# Antibody Fv variants against a Flavobacteriales DUF2007 domain-containing protein

A largely helical surface that mixes nonpolar side chains with acids, bases and amides poses a chemical problem: a binder must cover the greasy parts while compensating any polar group it strips of water. The site considered here, on a DUF2007 domain-containing protein from Flavobacteriales, is such a surface. All structures and binding outcomes below are computed predictions, and none comes from an experiment.

Target sequence: MVSNWEIIYKTNNPNDSEIVKSVLKDNGIEVVFVNKMDSMNLHLTNSAFIELHVKPNDLVKARHLITKYSL

Starting Fv: VH: QVQLVQSGAEVKKPGASVKVSCKAFGYTFTDSQLHWVRQAPGQGLEWVGWIFPRFGKTKYAQKFQGRVTMTRDTSISTAYMELSRLRSDDTAVYYCARVSRLDDFNIIDVWGQGTMVTVSS VL: DIQMTQSPSSVSASVGDRVTIACRASQDVDIYVNWYQQRPGKAPQLLIYAASNLHSGVPSRFSGSGSGTDFTLTINSLQPEDFATYYCQQDYALPFTFGGGTKLEIK

Predicted starting complex, target first:
Amino acid sequence: MVSNWEIIYKTNNPNDSEIVKSVLKDNGIEVVFVNKMDSMNLHLTNSAFIELHVKPNDLVKARHLITKYSL
Amino acid sequence: QVQLVQSGAEVKKPGASVKVSCKAFGYTFTDSQLHWVRQAPGQGLEWVGWIFPRFGKTKYAQKFQGRVTMTRDTSISTAYMELSRLRSDDTAVYYCARVSRLDDFNIIDVWGQGTMVTVSS
Amino acid sequence: DIQMTQSPSSVSASVGDRVTIACRASQDVDIYVNWYQQRPGKAPQLLIYAASNLHSGVPSRFSGSGSGTDFTLTINSLQPEDFATYYCQQDYALPFTFGGGTKLEIK
């Protein structure tokens, strides 16, 4: 359950999600990986089906890290 | 104990390519990002690019896009920077540098000894 | 790209003096500025990270301050081994950029 978590990153590329997760985790940020593959048709949409979620208190730091490395 | 050891000096003609190596010691190579920074003689420091060895992910400064390639071989803990279509203004010392985690920050901390690349006609 | 403007480009001072080096970012970089010392013929060495944090093994006569766009490096009680060139660097966003350097000459 991720009801009090914020989406920080969306992608269709599993490698990109692992890179971002690794960067956030290395900076002490707890990350929840959500894969929506089974509920969506990935080849027909621009919508990302992989989401990374962080706690509200980590949102600003997580956004900065993503921007810093142009992820 | 943490150390980066770079390959030796290179002399190249314009239009050639150069490949500089950077071998890592004293830490888990795949855990830290590596940066490449150059310094022309008597000049300041210029960021060339970055590689995350675990994934091979790279980012390059725009002025080098299309001419630089950064790779690694995780089996020998070695990163590489190849610069093609060399020009005389590519003459510089090229450094590799490792990111350390200091408090909650990831900082370029440990530098290799530098590799002089000279491009002359 | 974020430009880092460093001043002065050189300074001459005596042992025991206090030296201040300034660095200005072209946009807000929060506290994400680091300072490096480079001795002739050597690779840069980290002095200060995240504006004000002294790196391990760096003498306490070095200090840093600033946030946003304006940053300073201060050397209290200058020593002969402090002869070097000093660079500020932002790591707020790629491409990381460096100031033009300040050459410190000891009288």

HC and LC denote the binder's heavy and light chains, and numbering runs sequentially along each chain instead of following an antibody scheme. Each variant adds one mutation to the best design so far and is compared with it.

## Variant 1: LC L94W

LC L94W, in CDR-L3, is predicted to leave binding about the same. Neither the starting design nor this variant can be placed reliably on the target, so there are no contacts with which to compare leucine and the larger indole. The starting design is retained.

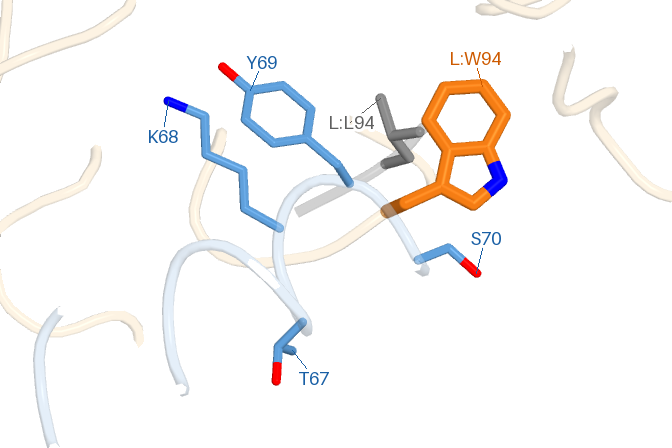
LC L94W beside target T67, K68, Y69 and S70, with the old side chain in gray, the new one in orange and target residues in blue. These views use one predicted model apiece and draw its polar contacts as dashes; the description keeps to bonds found in a majority of the models.

## Variant 2: HC F52L

HC F52L, in CDR-H2, is predicted to boost binding. The Fv now adopts a well-defined position, in which HC L52 only grazes target I19 and V23. Since leucine makes so little contact, the benefit may come from removing a ring that crowds this helix. The mutation is carried forward.

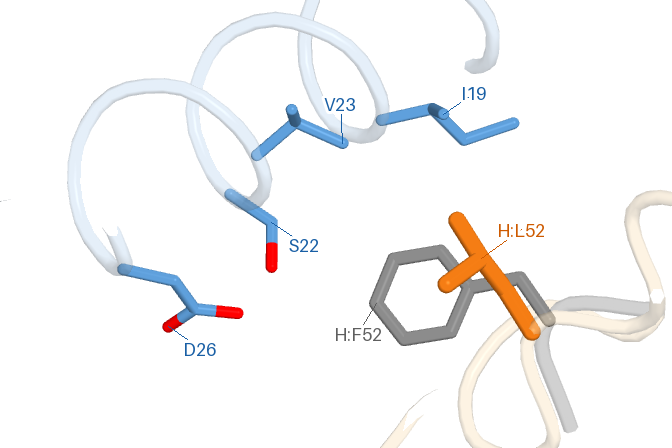
HC F52L with target I19, S22, V23 and D26.

## Variant 3: HC D104S

Little change in affinity is expected from HC D104S, in CDR-H3. Aspartate and serine both lie at the margin of target N27 and K61, suggesting that the negative charge gains little from the nearby lysine. HC D104 stays.

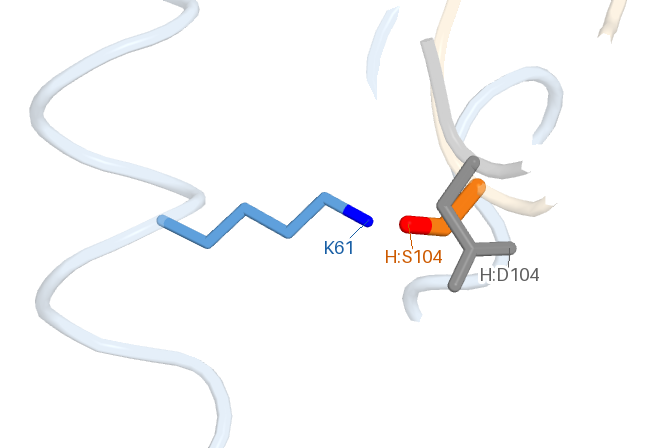
HC D104S with target K61.

## Variant 4: HC N106Y

The CDR-H3 mutation HC N106Y is expected to reduce affinity sharply. Asparagine hydrogen-bonds to target N27, whereas the tyrosine variant has no dependable binding orientation. The bulky ring probably cannot fit where the compact amide meets its partner, and the mutation is dropped.

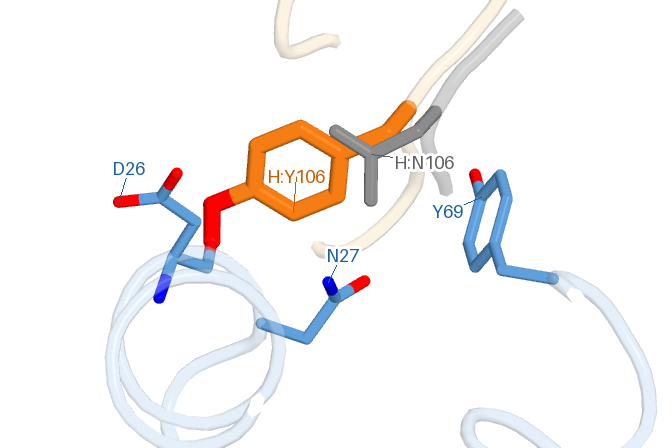
HC N106Y with target D26, N27 and Y69.

## Variant 5: HC W50S

HC W50S, in CDR-H2, is predicted to diminish binding greatly. Tryptophan rests against target Y69, and with serine the placement of the Fv becomes uncertain. A small hydroxyl side chain presumably cannot replace the broad face of the indole, so HC W50 is retained.

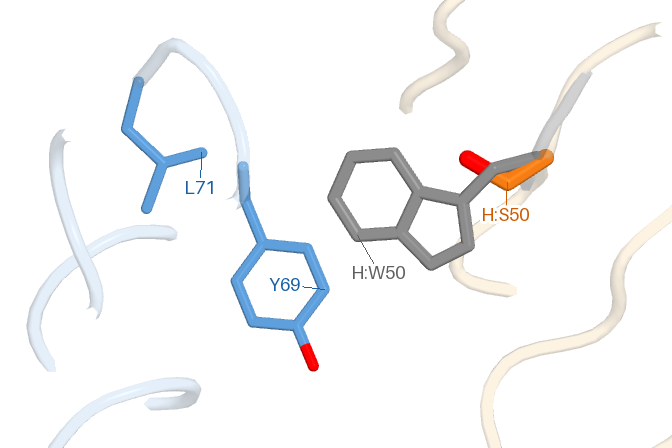
HC W50S, with the variant superimposed on the earlier design's pose, beside target Y69 and L71.

## Variant 6: HC Q33F

In CDR-H1, HC Q33F is expected to enhance affinity. Glutamine lies against target Y69 and hydrogen-bonds to it; phenylalanine gives up that bond but contacts both target V23 and Y69, a plausible match for their nonpolar surfaces.

The interface also shifts elsewhere. HC W50 gains a hydrogen bond to the target Y69 backbone and contact with target L71, and HC R54 forms a salt bridge with target D26. Meanwhile, the backbones of LC D91 and L94 lose hydrogen bonds to target K68, and that of LC Y92 loses its bond to target H64. This variant becomes the best design so far.

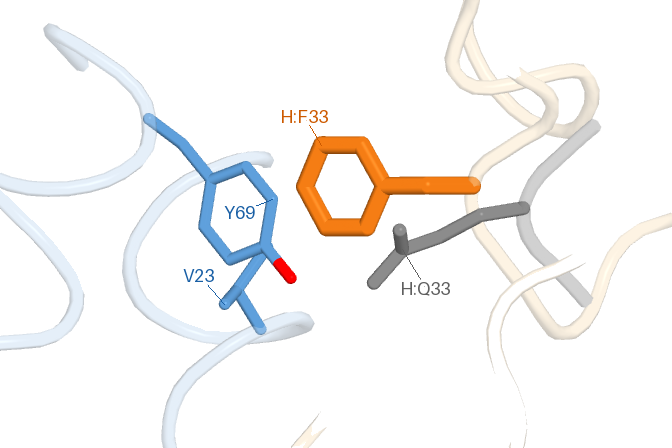
HC Q33F with target V23 and Y69.

## Variant 7: LC F96M

Predicted binding is essentially unchanged by LC F96M, in CDR-L3. Phenylalanine leans on target K68, while methionine makes no persistent contact, and HC R101 loses its hydrogen bond to the target D26 backbone. New packing may compensate: HC D104 meets target K61, HC N106 meets target L65, and LC L94 meets target K68. The mutation is not kept.

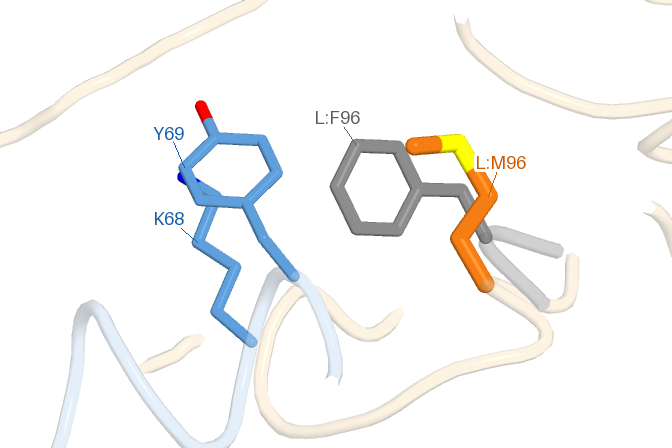
LC F96M with target K68 and Y69.

## Variant 8: LC F96Y

LC F96Y is predicted to diminish binding. Either ring sits against target K68, but with tyrosine HC W50 loses its hydrogen bond to the target Y69 backbone. Given that methionine is tolerated, the likely difficulty is accommodating the added polar hydroxyl. LC F96 remains.

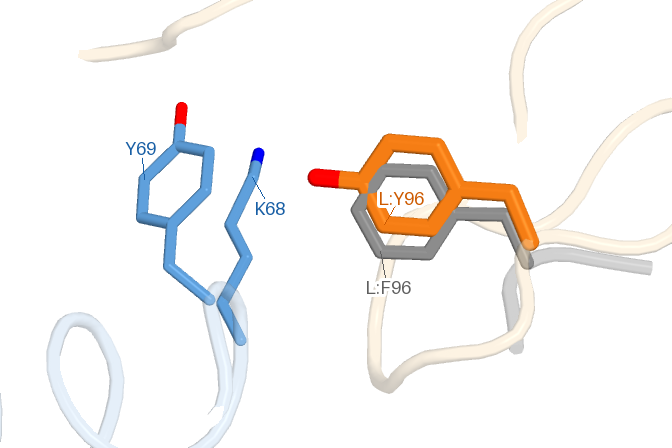
LC F96Y with target K68 and Y69.

## Variant 9: HC N106G

HC N106G is expected to reduce affinity by a wide margin. Glycine keeps the backbone hydrogen bond to target K68 and adds another to target Y69, and the HC F105 backbone also bonds to target K68. However, the side-chain bond to target N27 disappears, as does the salt bridge between HC R54 and target D26. Together with the tyrosine result, this suggests a need for a compact polar side chain that extra backbone bonds cannot meet. Asparagine is retained.

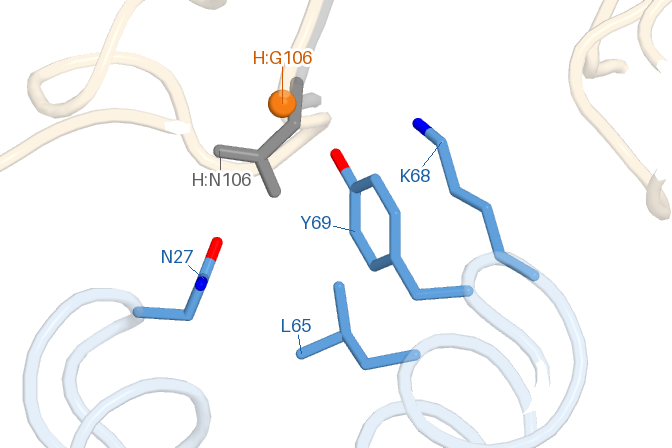
HC N106G with target N27, L65, K68 and Y69.

## Variant 10: HC F55N

In CDR-H2, HC F55N is predicted to diminish binding severely. Phenylalanine spreads across target E18, I19 and S22, and with asparagine no reliable arrangement of the complex emerges. The amide is probably too small and polar to cover this stretch of helix. The variant is set aside.

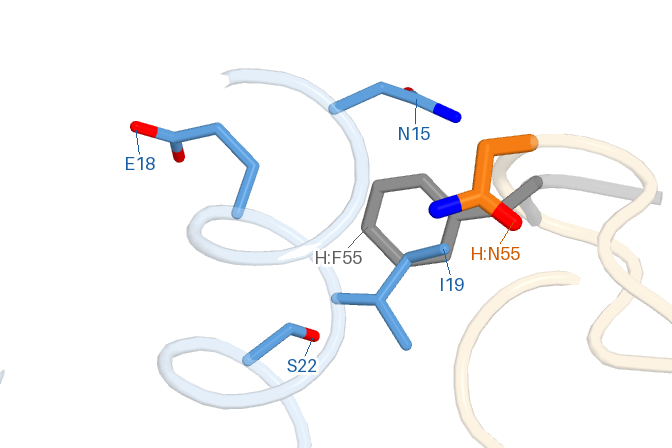
HC F55N with target N15, E18, I19 and S22.

## Variant 11: HC F55K

A large reduction in affinity is expected from HC F55K. Lysine keeps contact with target I19 but not E18 or S22, and forms no salt bridge with that glutamate. HC R54 also loses its pairing with target D26. New hydrogen bonds, from HC R101 to target N27 and between the backbones of LC L94 and target K68, apparently cannot make up the difference. Both substitutions point to the value of a broad nonpolar ring, and HC F55 stays.

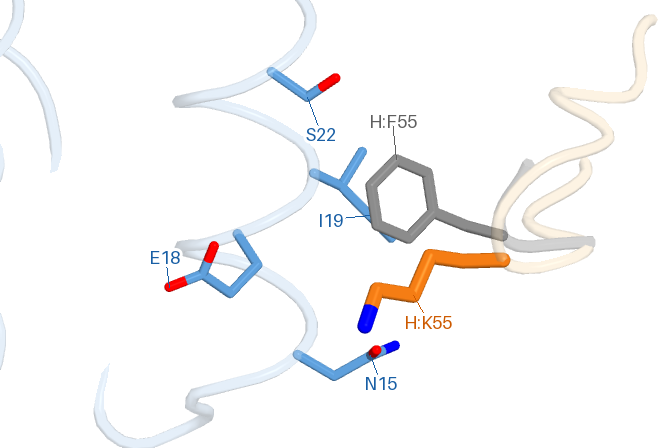
HC F55K with target N15, E18, I19 and S22.

## Variant 12: HC F33V

HC F33V is predicted to diminish binding drastically. Phenylalanine spans target V23 and Y69, whereas the valine variant cannot be positioned with confidence. Nonpolar character alone seems insufficient when the side chain is this short, and the mutation is discarded.

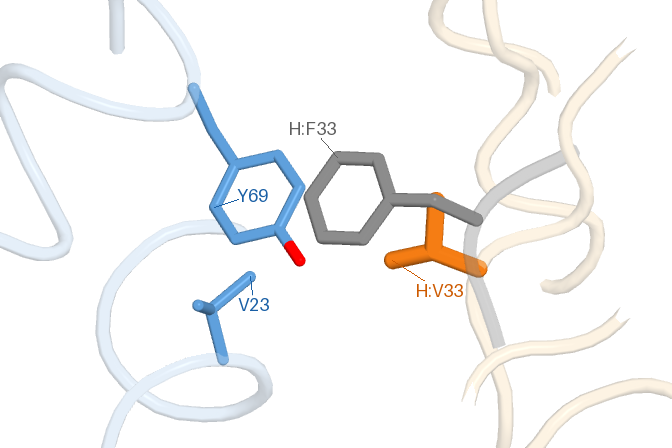
HC F33V with target V23 and Y69.

## Variant 13: HC F33L

HC F33L is expected to reduce affinity, though less than valine does. Leucine still reaches target Y69 but not V23. Hydrogen bonds from HC W50 and R101 to the target backbone are lost, along with the salt bridge from HC K57 to target D16. Fresh packing of HC D104, HC N106 and LC F96 against target K61, L65 and Y69, respectively, does not appear to compensate. The order of phenylalanine, leucine and valine suggests that reach matters, and HC F33 is kept.

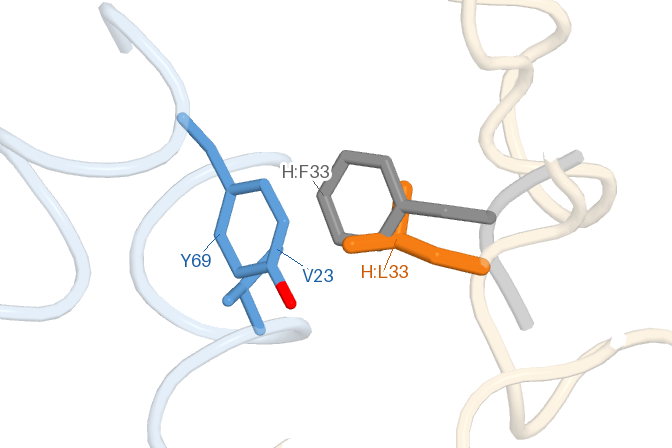
HC F33L with target V23 and Y69.

## Variant 14: LC Y92R

LC Y92R, in CDR-L3, is predicted to boost binding. Tyrosine only brushes target H64 and K68, and arginine is similarly peripheral to target T67 and K68, so direct contacts do not explain the gain. Elsewhere, HC D104 settles against target K61 and HC N106 against target L65 and Y69, while HC K57 loses its salt bridge with target D16. The effect may therefore be indirect. The mutation is carried forward.

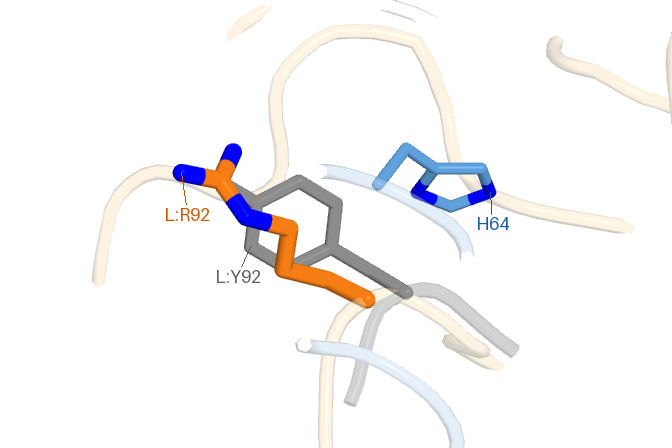
LC Y92R with target H64.

## Variant 15: HC R54K

Affinity is expected to hold roughly steady with HC R54K, in CDR-H2. Arginine hydrogen-bonds to target S22 and forms a salt bridge with target D26, whereas lysine merely skims S22. Those bonds may contribute little net energy, perhaps because water competes for the same groups. Loss of this salt bridge is thus unlikely to explain variants 9 and 11 by itself. HC R54 is retained.

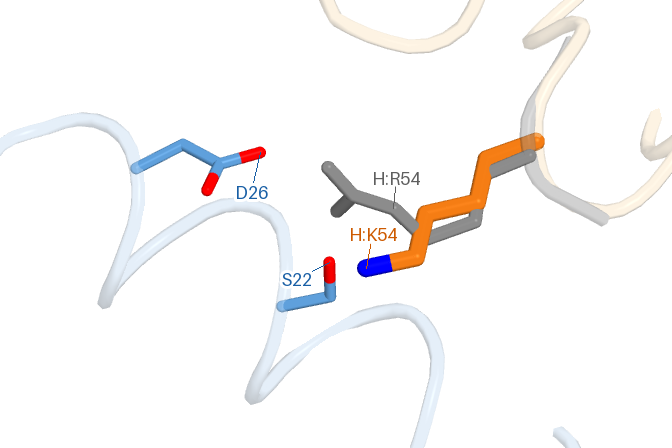
HC R54K with target S22 and D26.

## Variant 16: HC V99E

The CDR-H3 mutation HC V99E is expected to enhance affinity. Valine scarcely reaches target Y69, while the longer glutamate lies against it and forms a hydrogen bond, plausibly with the phenolic hydroxyl. The salt bridge from HC K57 to target D16 returns, and the packing that HC D104 and N106 gain in variant 14 is lost. The mutation is kept.

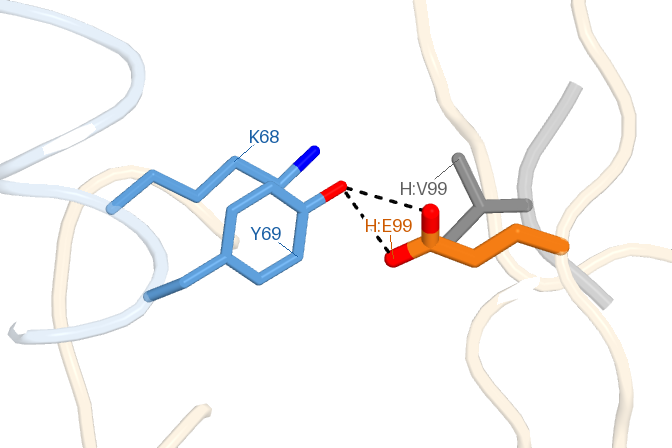
HC V99E with target K68 and Y69.

## HC Q33F/F52L/V99E with LC Y92R

The best design overall is variant 16, which combines HC Q33F/F52L/V99E with LC Y92R. It is predicted to bind far better than the starting Fv, and its interface is modelled with confidence.

Final Fv: VH: QVQLVQSGAEVKKPGASVKVSCKAFGYTFTDSFLHWVRQAPGQGLEWVGWILPRFGKTKYAQKFQGRVTMTRDTSISTAYMELSRLRSDDTAVYYCARESRLDDFNIIDVWGQGTMVTVSS VL: DIQMTQSPSSVSASVGDRVTIACRASQDVDIYVNWYQQRPGKAPQLLIYAASNLHSGVPSRFSGSGSGTDFTLTINSLQPEDFATYYCQQDRALPFTFGGGTKLEIK

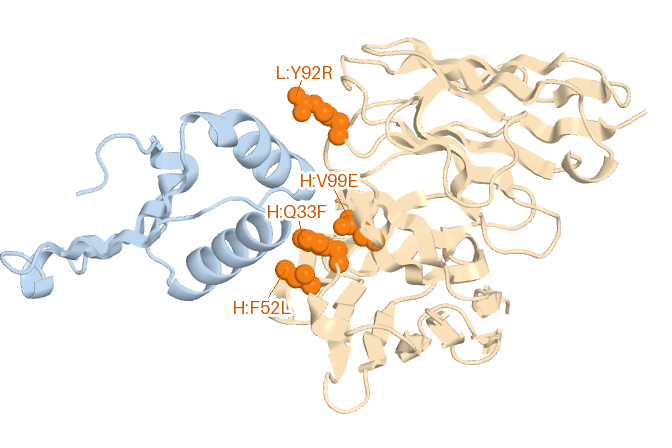
The whole final complex, with the target in pale blue, the binder in pale orange and side chains that differ from the start as orange spheres.

## What the predictions favor

The predictions favor a binder that surrounds target Y69 with large rings and a hydrogen-bond acceptor: phenylalanine at HC 33, also covering target V23, tryptophan at HC 50, extending to target L71, and glutamate at HC 99. They also favor phenylalanine at HC 55, across target E18, I19 and S22, and a compact amide at HC 106, facing target N27.

Around this core, HC K57 pairs with target D16 and LC D91 with target K68. HC R101 hydrogen-bonds to target D26 and N27, and HC K59 to the target S70 backbone, while LC Y32 rests on target H64. None of these positions is varied, so their individual importance is unknown. Near the margins, leucine is preferred to phenylalanine at HC 52 and arginine to tyrosine at LC 92, while lysine at HC 54, serine at HC 104 and methionine at LC 96 are tolerated.

For predicted affinity, the changes to avoid are smaller side chains at HC 33 or 50, a polar or charged replacement at HC 55, a bulky ring or no side chain at HC 106, and an added hydroxyl on the ring at LC 96.